User: The target is a cupin domain-containing protein: MELTKTTNAEFRFGEFGPGYVMRGPLTDFGVVQLRPGDDASNHYHANIEETFVVIEGQATVWIDCQQSHDLNVGDIVRCDPGEMHYFVNNSDVVFRAVFVKAPYDPADGVQVPWTPGDPIPTDAISTAKGAAA

The starting nanobody, numbered sequentially along its chain, is: QVQLVETGGGLVQAGGSLRLSCVASGGILSFDGMGWFRQAPGKERDFVAGIDIGDAITYYQDSVKGRFTISRDNAKNTVYLQMNSLKPEDTAVYYCKAVRGPNLNPDDEDDVWGRGTLVTVSS

Co-folded model of the target and the binder:
């Protein structure tokens, strides 16, 4: 049995980014924190389903570089394998979400550079969907 | 024992580009985060760019945002720094860092550093 708190997360980039709190054997569990103006760069996972539960603040998630959703406390979003996701905090308060990745695969992330306003990367989206199949 | 070896430094004119490579001899998948730092003459070592190995999420110091891109290739055990639109202020020794822990920025004795590669940007 393990017990911890979301407030124990230490973030990759100091005051923001992913902060893993329980790793393996079956899932990877953490907190992602974004300060006003921070983003979590666009990426997908070939084999991982990733679920986010918003616990503080607000942010926008972009799915497959095309669809945007405004997220608020209590919202739950699941990104399937091959679905690209980009998070940005355009608000003036800190955003926090719990994330759970399943199965445990600590290096399954694939970068796809993109931000809102860029051309839709249709070839990269097709590649991501094929990798997940 | 894992060693980090940087390559790709050199002399370039302002407005030019360079690509730095950092090869991890034991592979990058044994680390939780990797990044690039730089040290100009007479200054402290400053954070430039970082990448989370798990999610591939990246972060950049404000002065390099839009000009520099960090990326990785797991198969080649390599992290890259693509530096575009270089300025004389970018002149520094660039160091690769890898961590087995949560935070890329605080120094820990278990952190691994490369030996550095010199980048000189002429006006």
């Amino acid at each position: 049995m393990e017990l911890t708190k979301t407030t124990n997360a230490e973030f990759r980039f100091g005051e923001f980014g992913p902060g893993y709190v329980m790793r393996g054997p079956l899932t990877d569990f953490g907190v992602v924190q974004l300060r006003p103006g921070d983003d979590a760069s666009n990426h997908y996972h070939a084999n991982i389903e990733e679920t986010f539960v918003v616990i503080e603040g607000q942010a926008t998630v972009w799915i497959d570089c095309q669809q945007s959703h405004d997220l608020n406390v209590g919202d739950i979003v699941r990104c399937d394998p091959g679905e690209m996701h980009y998070f940005v905090n355009n608000s003036d308060v800190v955003f926090r979400a719990v994330f759970v990745k399943a199965p445990y695969d600590p290096a399954d992330g694939v970068q796809v550079p993109w931000t809102p306003g860029d051309p839709i990367p249709t070839d990269a989206i097709s590649t991501a969907k094929g990798a997940a199949a | 024992q894992v060693q980090l070896v940087e390559t790709g430094g050199g002399l370039v004119q302002a407005g030019g580009s360079l690509r730095l490579s950092c090869v991890a001899s034991g592979g990058i998948l044994s680390f939780d985060g990797m990044g690039w730092f730089r040290q100009a003459p007479g200054k402290e070592r400053d954070f430039v760019a970082g990448i989370d190995i798990g999610d591939a999420i990246t972060y950049y110091q404000d002065s390099v945002k839009g000009r520099f891109t960090i990326s990785r290739d797991n198969a080649k055990n390599t992290v890259y720094l693509q530096m575009n639109s270089l300025k004389p202020e970018d002149t520094a020794v660039y160091y690769c860092k890898a961590v087995r822990g949560p935070n890329l920025n605080p120094d820990d004795e278990d952190d691994v550093w490369g030996r550095g590669t010199l980048v000189t940007v002429s006006s």

Advisor: All structures and binding effects here are computed predictions that would need testing by experiment.

User: What happens with P to D at position 102 of the binder?

Advisor: It gives a large predicted loss, so the starting design remains the parent sequence. In CDR3, P102 rests against the target's E10 and hydrogen-bonds through its backbone to target R12. The variant cannot be placed reliably on the target. Aspartate may be repelled by E10, or the loop may need proline's rigidity.

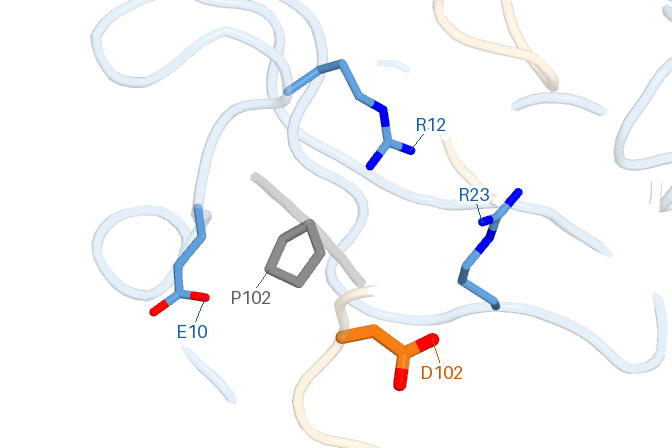
P to D at position 102, overlaid on the parent pose near target E10, R12 and R23, with the old side chain gray, the new one orange and target residues blue. Here and below, any dashes link polar atoms that lie close in one sampled model; some don't hold up in repeat predictions, and the text doesn't count them.

User: What about V to Y at position 99 with N to V at position 103?

Advisor: This variant ranks far lower than the parent sequence. Both original CDR3 residues only graze the target, V99 at R12 and N103 along F11 to G14. No dependable binding pose emerges after the edits, and such light contacts do not explain the loss or show which edit causes it.

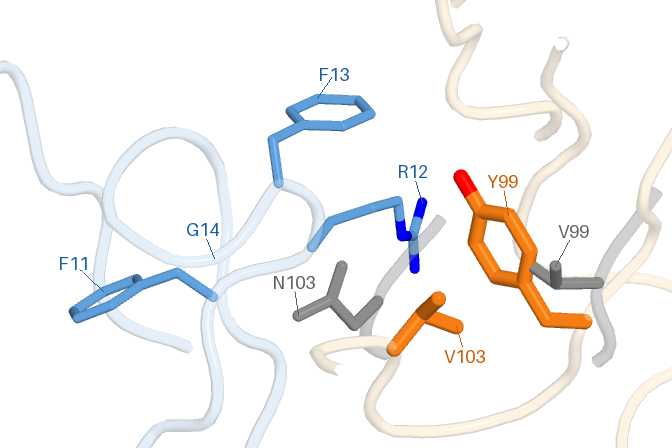
V to Y at position 99 and N to V at position 103, with target F11, R12, F13 and G14.

User: And A to T at position 56?

Advisor: That is a predicted gain, and T56 joins the parent sequence. In CDR2, alanine lies against target Q111, whereas threonine also reaches G109. The binder's D52 additionally gains packing and a hydrogen bond with target Y20. The larger, branched side chain probably fills the space beside the target's strand better.

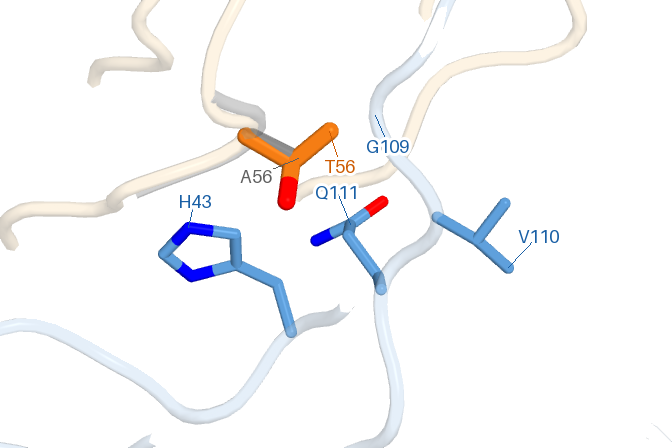
A to T at position 56, with target H43, G109, V110 and Q111.

User: How does G to A at position 33 with G to I at position 50 fare?

Advisor: It ranks higher, and both edits are carried forward. Position 33 in CDR1 only brushes target R12 either way. In CDR2, G50 scarcely reaches target F13, but I50 presses against both R12 and F13. Binder I57 also meets F13, and binder N103 hydrogen-bonds to the backbone of target F11, although the binder's D32 and D52 give up some contacts, including the recent hydrogen bond to target Y20. Added nonpolar packing around F13 is a plausible cause, but neither edit is tested alone.

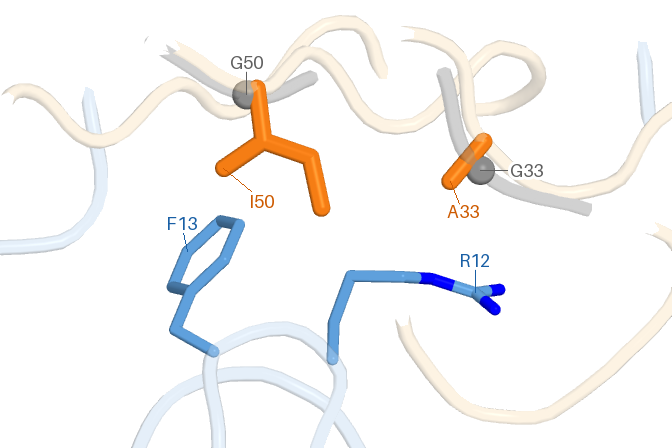
G to A at position 33 and G to I at position 50, with target R12 and F13.

User: What comes of L to G at position 29 with P to M at position 102?

Advisor: The pair ranks worse and is dropped. L29 in CDR1 leans on target A107, while glycine makes no lasting contact. M102 still meets target E10 and reaches Y20, but lacks proline's backbone hydrogen bond to R12. The binder's I50 and D52 also lose their packing against R12. Either edit could be responsible.

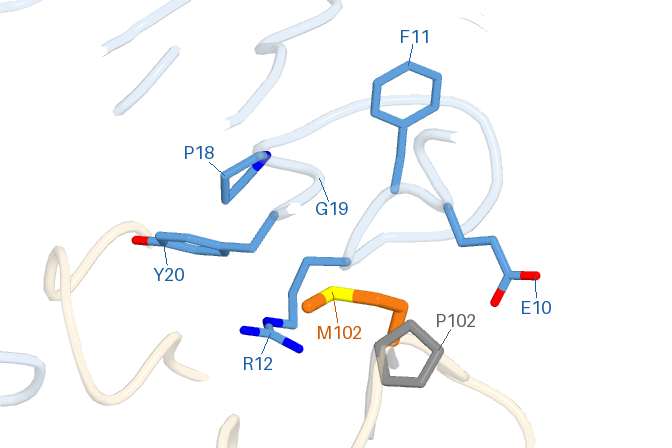
P to M at position 102, with target residues including E10, R12 and Y20.

User: How about D to Q at position 52 with D to L at position 55?

Advisor: The predicted loss is large. In the parent's CDR2, D52 forms a salt bridge with target R12, while D55 forms one with target K101 and hydrogen-bonds to Y20. With both replaced, the complex has no trustworthy predicted arrangement. Removing the partners of two positive target side chains is a likely reason, though their shares cannot be separated.

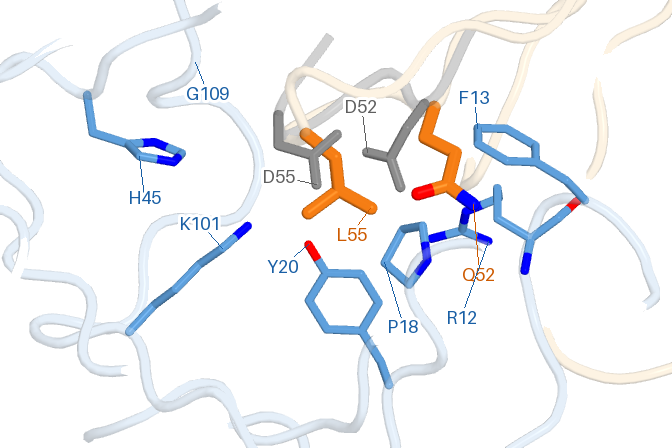
D to Q at position 52 and D to L at position 55, overlaid on the parent pose near target R12, Y20 and K101.

User: What does T to S at position 56 with Y to F at position 59 do?

Advisor: It ranks lower, so the parent sequence stands. T56 by now fits against target G109, V110 and Q111. Serine hydrogen-bonds to the G109 backbone but retains packing only with Q111. Also in CDR2, F59 keeps tyrosine's contacts with target F13 and F16, while I57 loses target A40. Reduced packing at position 56 may explain the result, though the missing tyrosine hydroxyl could also matter.

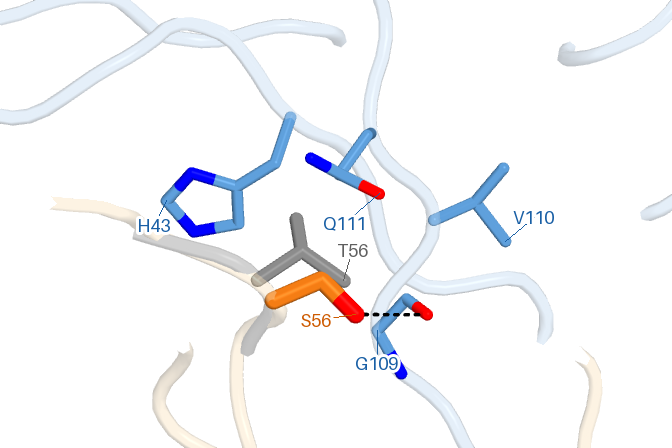
T to S at position 56, with target H43, G109, V110 and Q111.

User: And I to L at position 57 with P to S at position 106?

Advisor: This variant ranks better and becomes the parent sequence. I57 in CDR2 contacts target F13, A40 and H43, and leucine keeps these while adding P18 and S41. The binder's position 106, in CDR3, has no sustained target contact before or after. Leucine branches farther from the backbone and seems to fit this patch better, although serine could contribute indirectly through its loop.

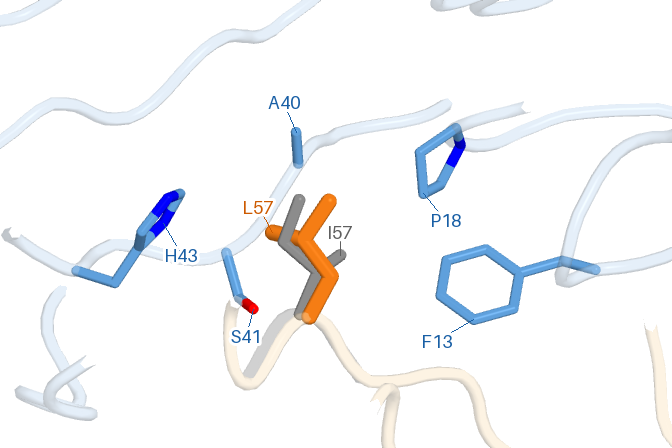
I to L at position 57, with target F13, P18, A40, S41 and H43.

User: What about D to I at position 55?

Advisor: It ranks far worse. Isoleucine settles against target H45 but gives up aspartate's hydrogen bond to Y20 and salt bridge with K101. Since this edit stands alone, it suggests that a nonpolar contact here is a poor substitute for those polar interactions.

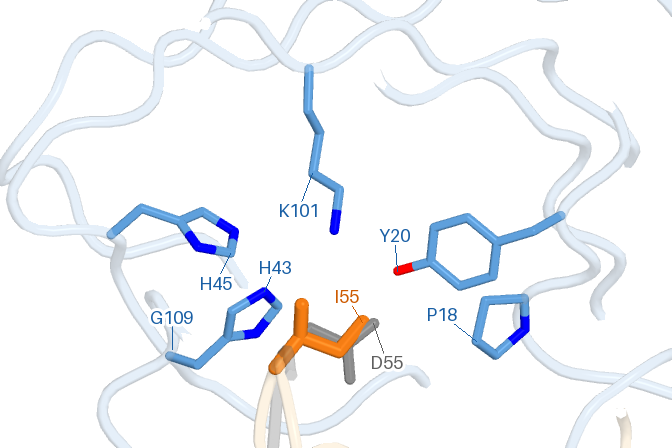
D to I at position 55, with target residues including Y20, H45 and K101.

User: How does I to Y at position 50 with T to I at position 56 compare?

Advisor: Together they bring a large predicted loss. Y50 keeps the contact with target F13 but loses R12. I56 retains target G109, V110 and Q111 and adds H43, yet the backbone hydrogen bond between binder G54 and target G109 disappears, as does the bond from binder N103 to target F11. The extra bulk at either position may push neighbouring residues out of alignment.

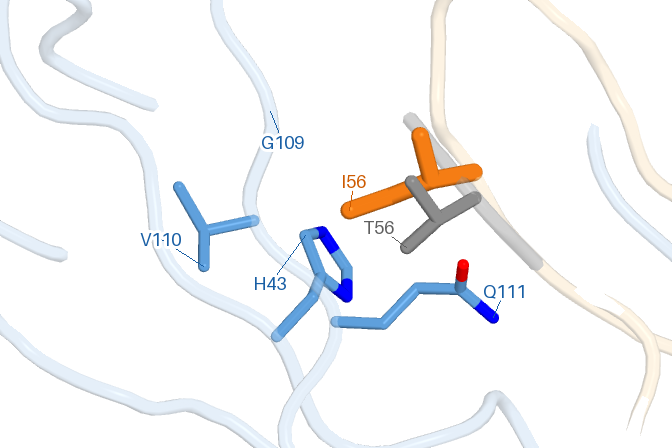
T to I at position 56, with target H43, G109, V110 and Q111.

User: What happens with D to E at both positions 52 and 55?

Advisor: The variant ranks far lower. The glutamates preserve the salt bridges to target R12 and K101 and the hydrogen bond to Y20. However, binder E55 sits near the target's negatively charged E50, binder I50 loses target R12, and binder N103 loses its bond to target F11. The longer side chains may introduce repulsion and strain, though the contacts only partly explain so large a drop.

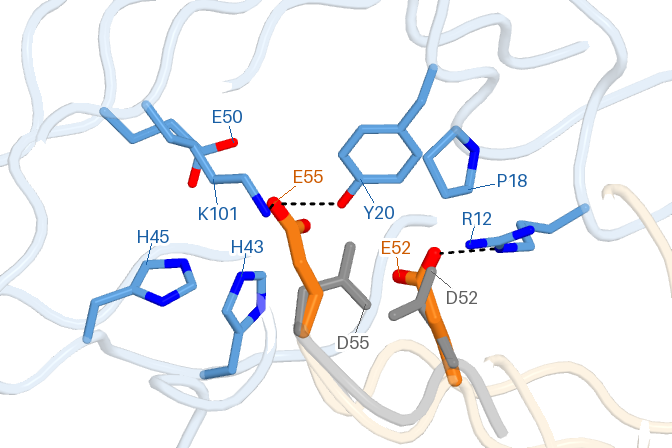
D to E at positions 52 and 55, with target residues including R12, Y20, E50 and K101.

User: And L to D at position 29 with P to Y at position 102?

Advisor: That is a predicted loss. D29 only skims target A107, where leucine sits snugly. Y102 keeps the backbone hydrogen bond to target R12 but loses proline's contact with E10, and binder I50 and D52 no longer lie against R12. This resembles the earlier pair at these positions, again without separating the edits.

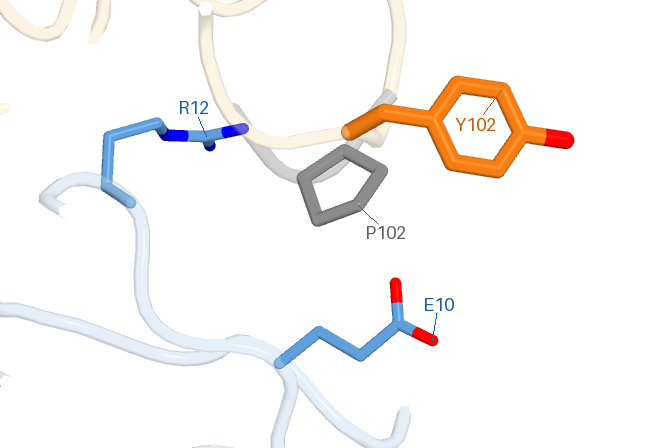
P to Y at position 102, with target E10 and R12.

User: What does D to Y at position 52 do?

Advisor: It ranks far worse than the parent sequence. D52 both lies against target R12 and pairs with its charge, and with tyrosine the binder finds no reliable placement. The missing charge, the bulky ring or both could be the cause.

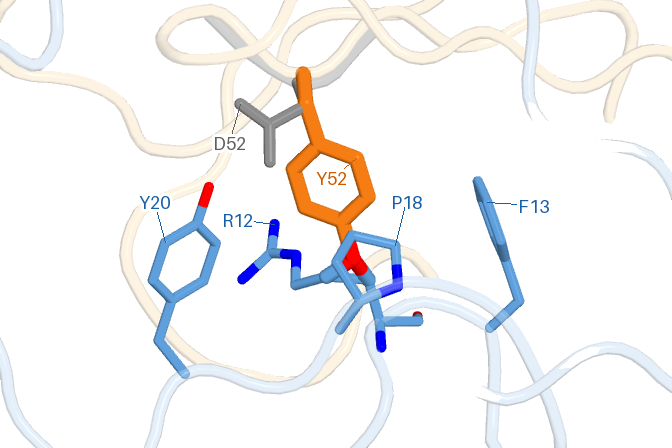
D to Y at position 52, with target R12, F13, P18 and Y20.

User: How about D to I at position 32?

Advisor: This one ranks lower. The CDR1 residue trades a salt bridge with target R23 for packing against R12. Binder L104 gains contacts with target R12 and F13, but binder I50 and D52 lose their R12 packing, and binder G101 loses its backbone hydrogen bond there. The new contacts apparently do not repay what is lost.

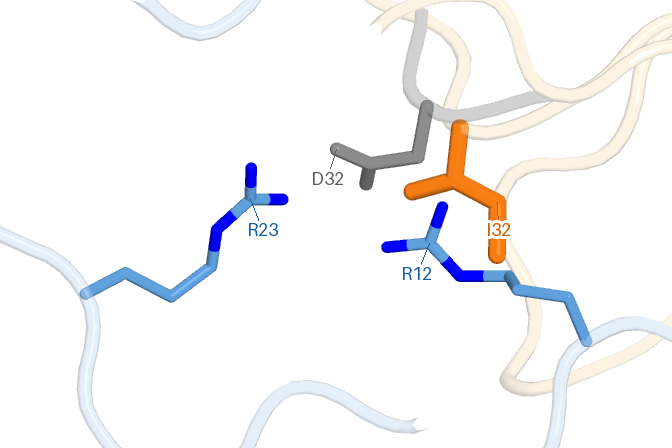
D to I at position 32, with target R12 and R23.

User: What comes of D to L at position 55 with L to I at position 57?

Advisor: The result is a predicted loss. L55 touches target P18 and K101, but can form neither the K101 salt bridge nor the Y20 hydrogen bond. Returning to isoleucine at position 57 gives up that residue's contacts with target P18 and S41. Both edits plausibly cost something, although the drop is smaller than with isoleucine at position 55, so shape may matter there alongside charge.

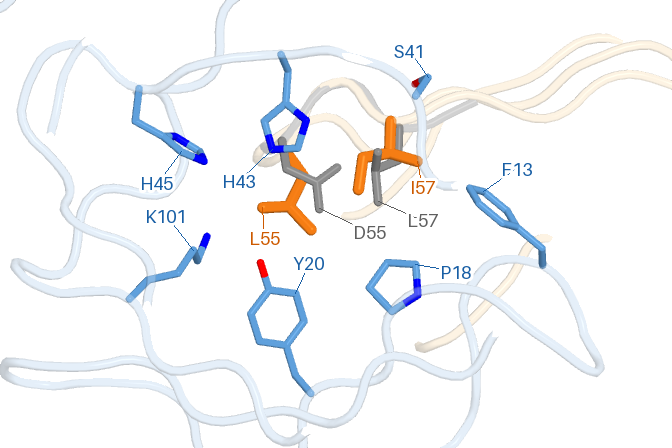
D to L at position 55 and L to I at position 57, with target residues including P18, Y20, S41 and K101.

User: And T to H at position 56 with Y to G at position 59?

Advisor: The pair ranks far lower. H56 keeps threonine's packing and adds hydrogen bonds with target S41, G109 and Q111, but G59 hardly reaches target F13 and F16, which tyrosine's ring covers. Binder D55 also loses its salt bridge, and binder G54 and R72 lose their hydrogen bonds to target G109. Both the missing ring and crowding by histidine may contribute.

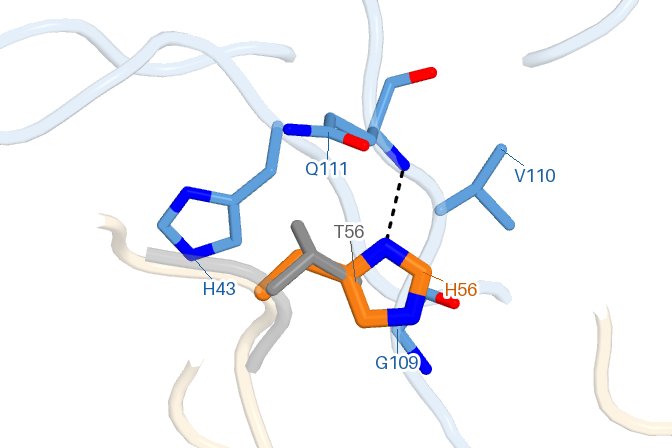
T to H at position 56, with target H43, G109, V110 and Q111.

User: What about T to V at position 56?

Advisor: It ranks about level, and the parent sequence keeps T56. Valine has nearly threonine's shape, holds the same contacts with target G109, V110 and Q111, and adds H43. Binder R72 gains a backbone hydrogen bond to Q111. This suggests that a small, branched shape matters more here than the hydroxyl.

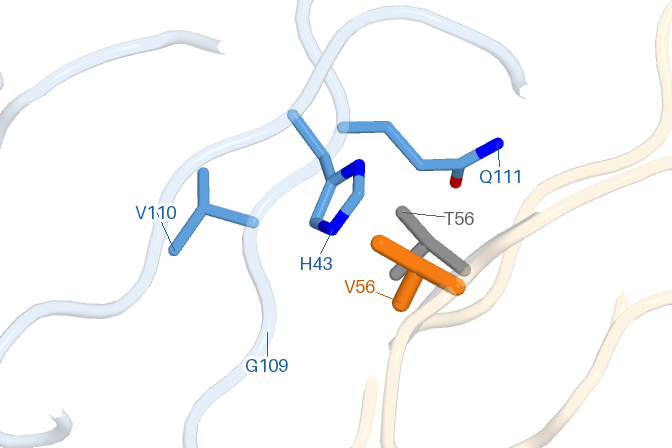
T to V at position 56, with target H43, G109, V110 and Q111.

User: Which design ranks best overall?

Advisor: It is the current parent sequence: QVQLVETGGGLVQAGGSLRLSCVASGGILSFDAMGWFRQAPGKERDFVAIIDIGDTLTYYQDSVKGRFTISRDNAKNTVYLQMNSLKPEDTAVYYCKAVRGPNLNSDDEDDVWGRGTLVTVSS

It carries G to A at position 33, G to I at position 50, A to T at position 56, I to L at position 57 and P to S at position 106. It ranks far higher than the starting design, and its interface is predicted with confidence.

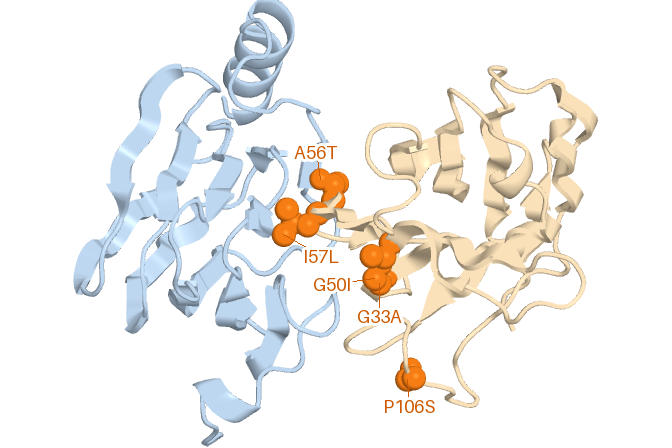
The whole final complex, with the target pale blue, the binder pale orange and side chains that differ from the start as orange spheres.

User: What does this target want from a binder?

Advisor: The predictions favor an interface led by CDR2, with acidic side chains facing the target's positive charges: binder D52 with target R12, D55 with target K101 and, from CDR1, D32 with target R23. An uncharged replacement at any one of them ranks lower, and lengthening D52 and D55 together to glutamate ranks far lower.

Around those charges, they favor closely fitted packing. The binder's I50, L57 and aromatic Y59 gather around target F13, while a small, branched threonine or valine at position 56 suits target G109 to Q111. Binder L29 against target A107 and binder P102 against target E10 also appear worth keeping, although the evidence for positions 29, 50, 57 and 59 comes only from paired edits.

The predictions argue against putting aspartate at binder position 102, cutting contact residues down to glycine, or adding bulk that disturbs the backbone hydrogen bond between binder G54 and target G109. Extra contacts seem to help only when the existing salt bridges and the fit around them are preserved.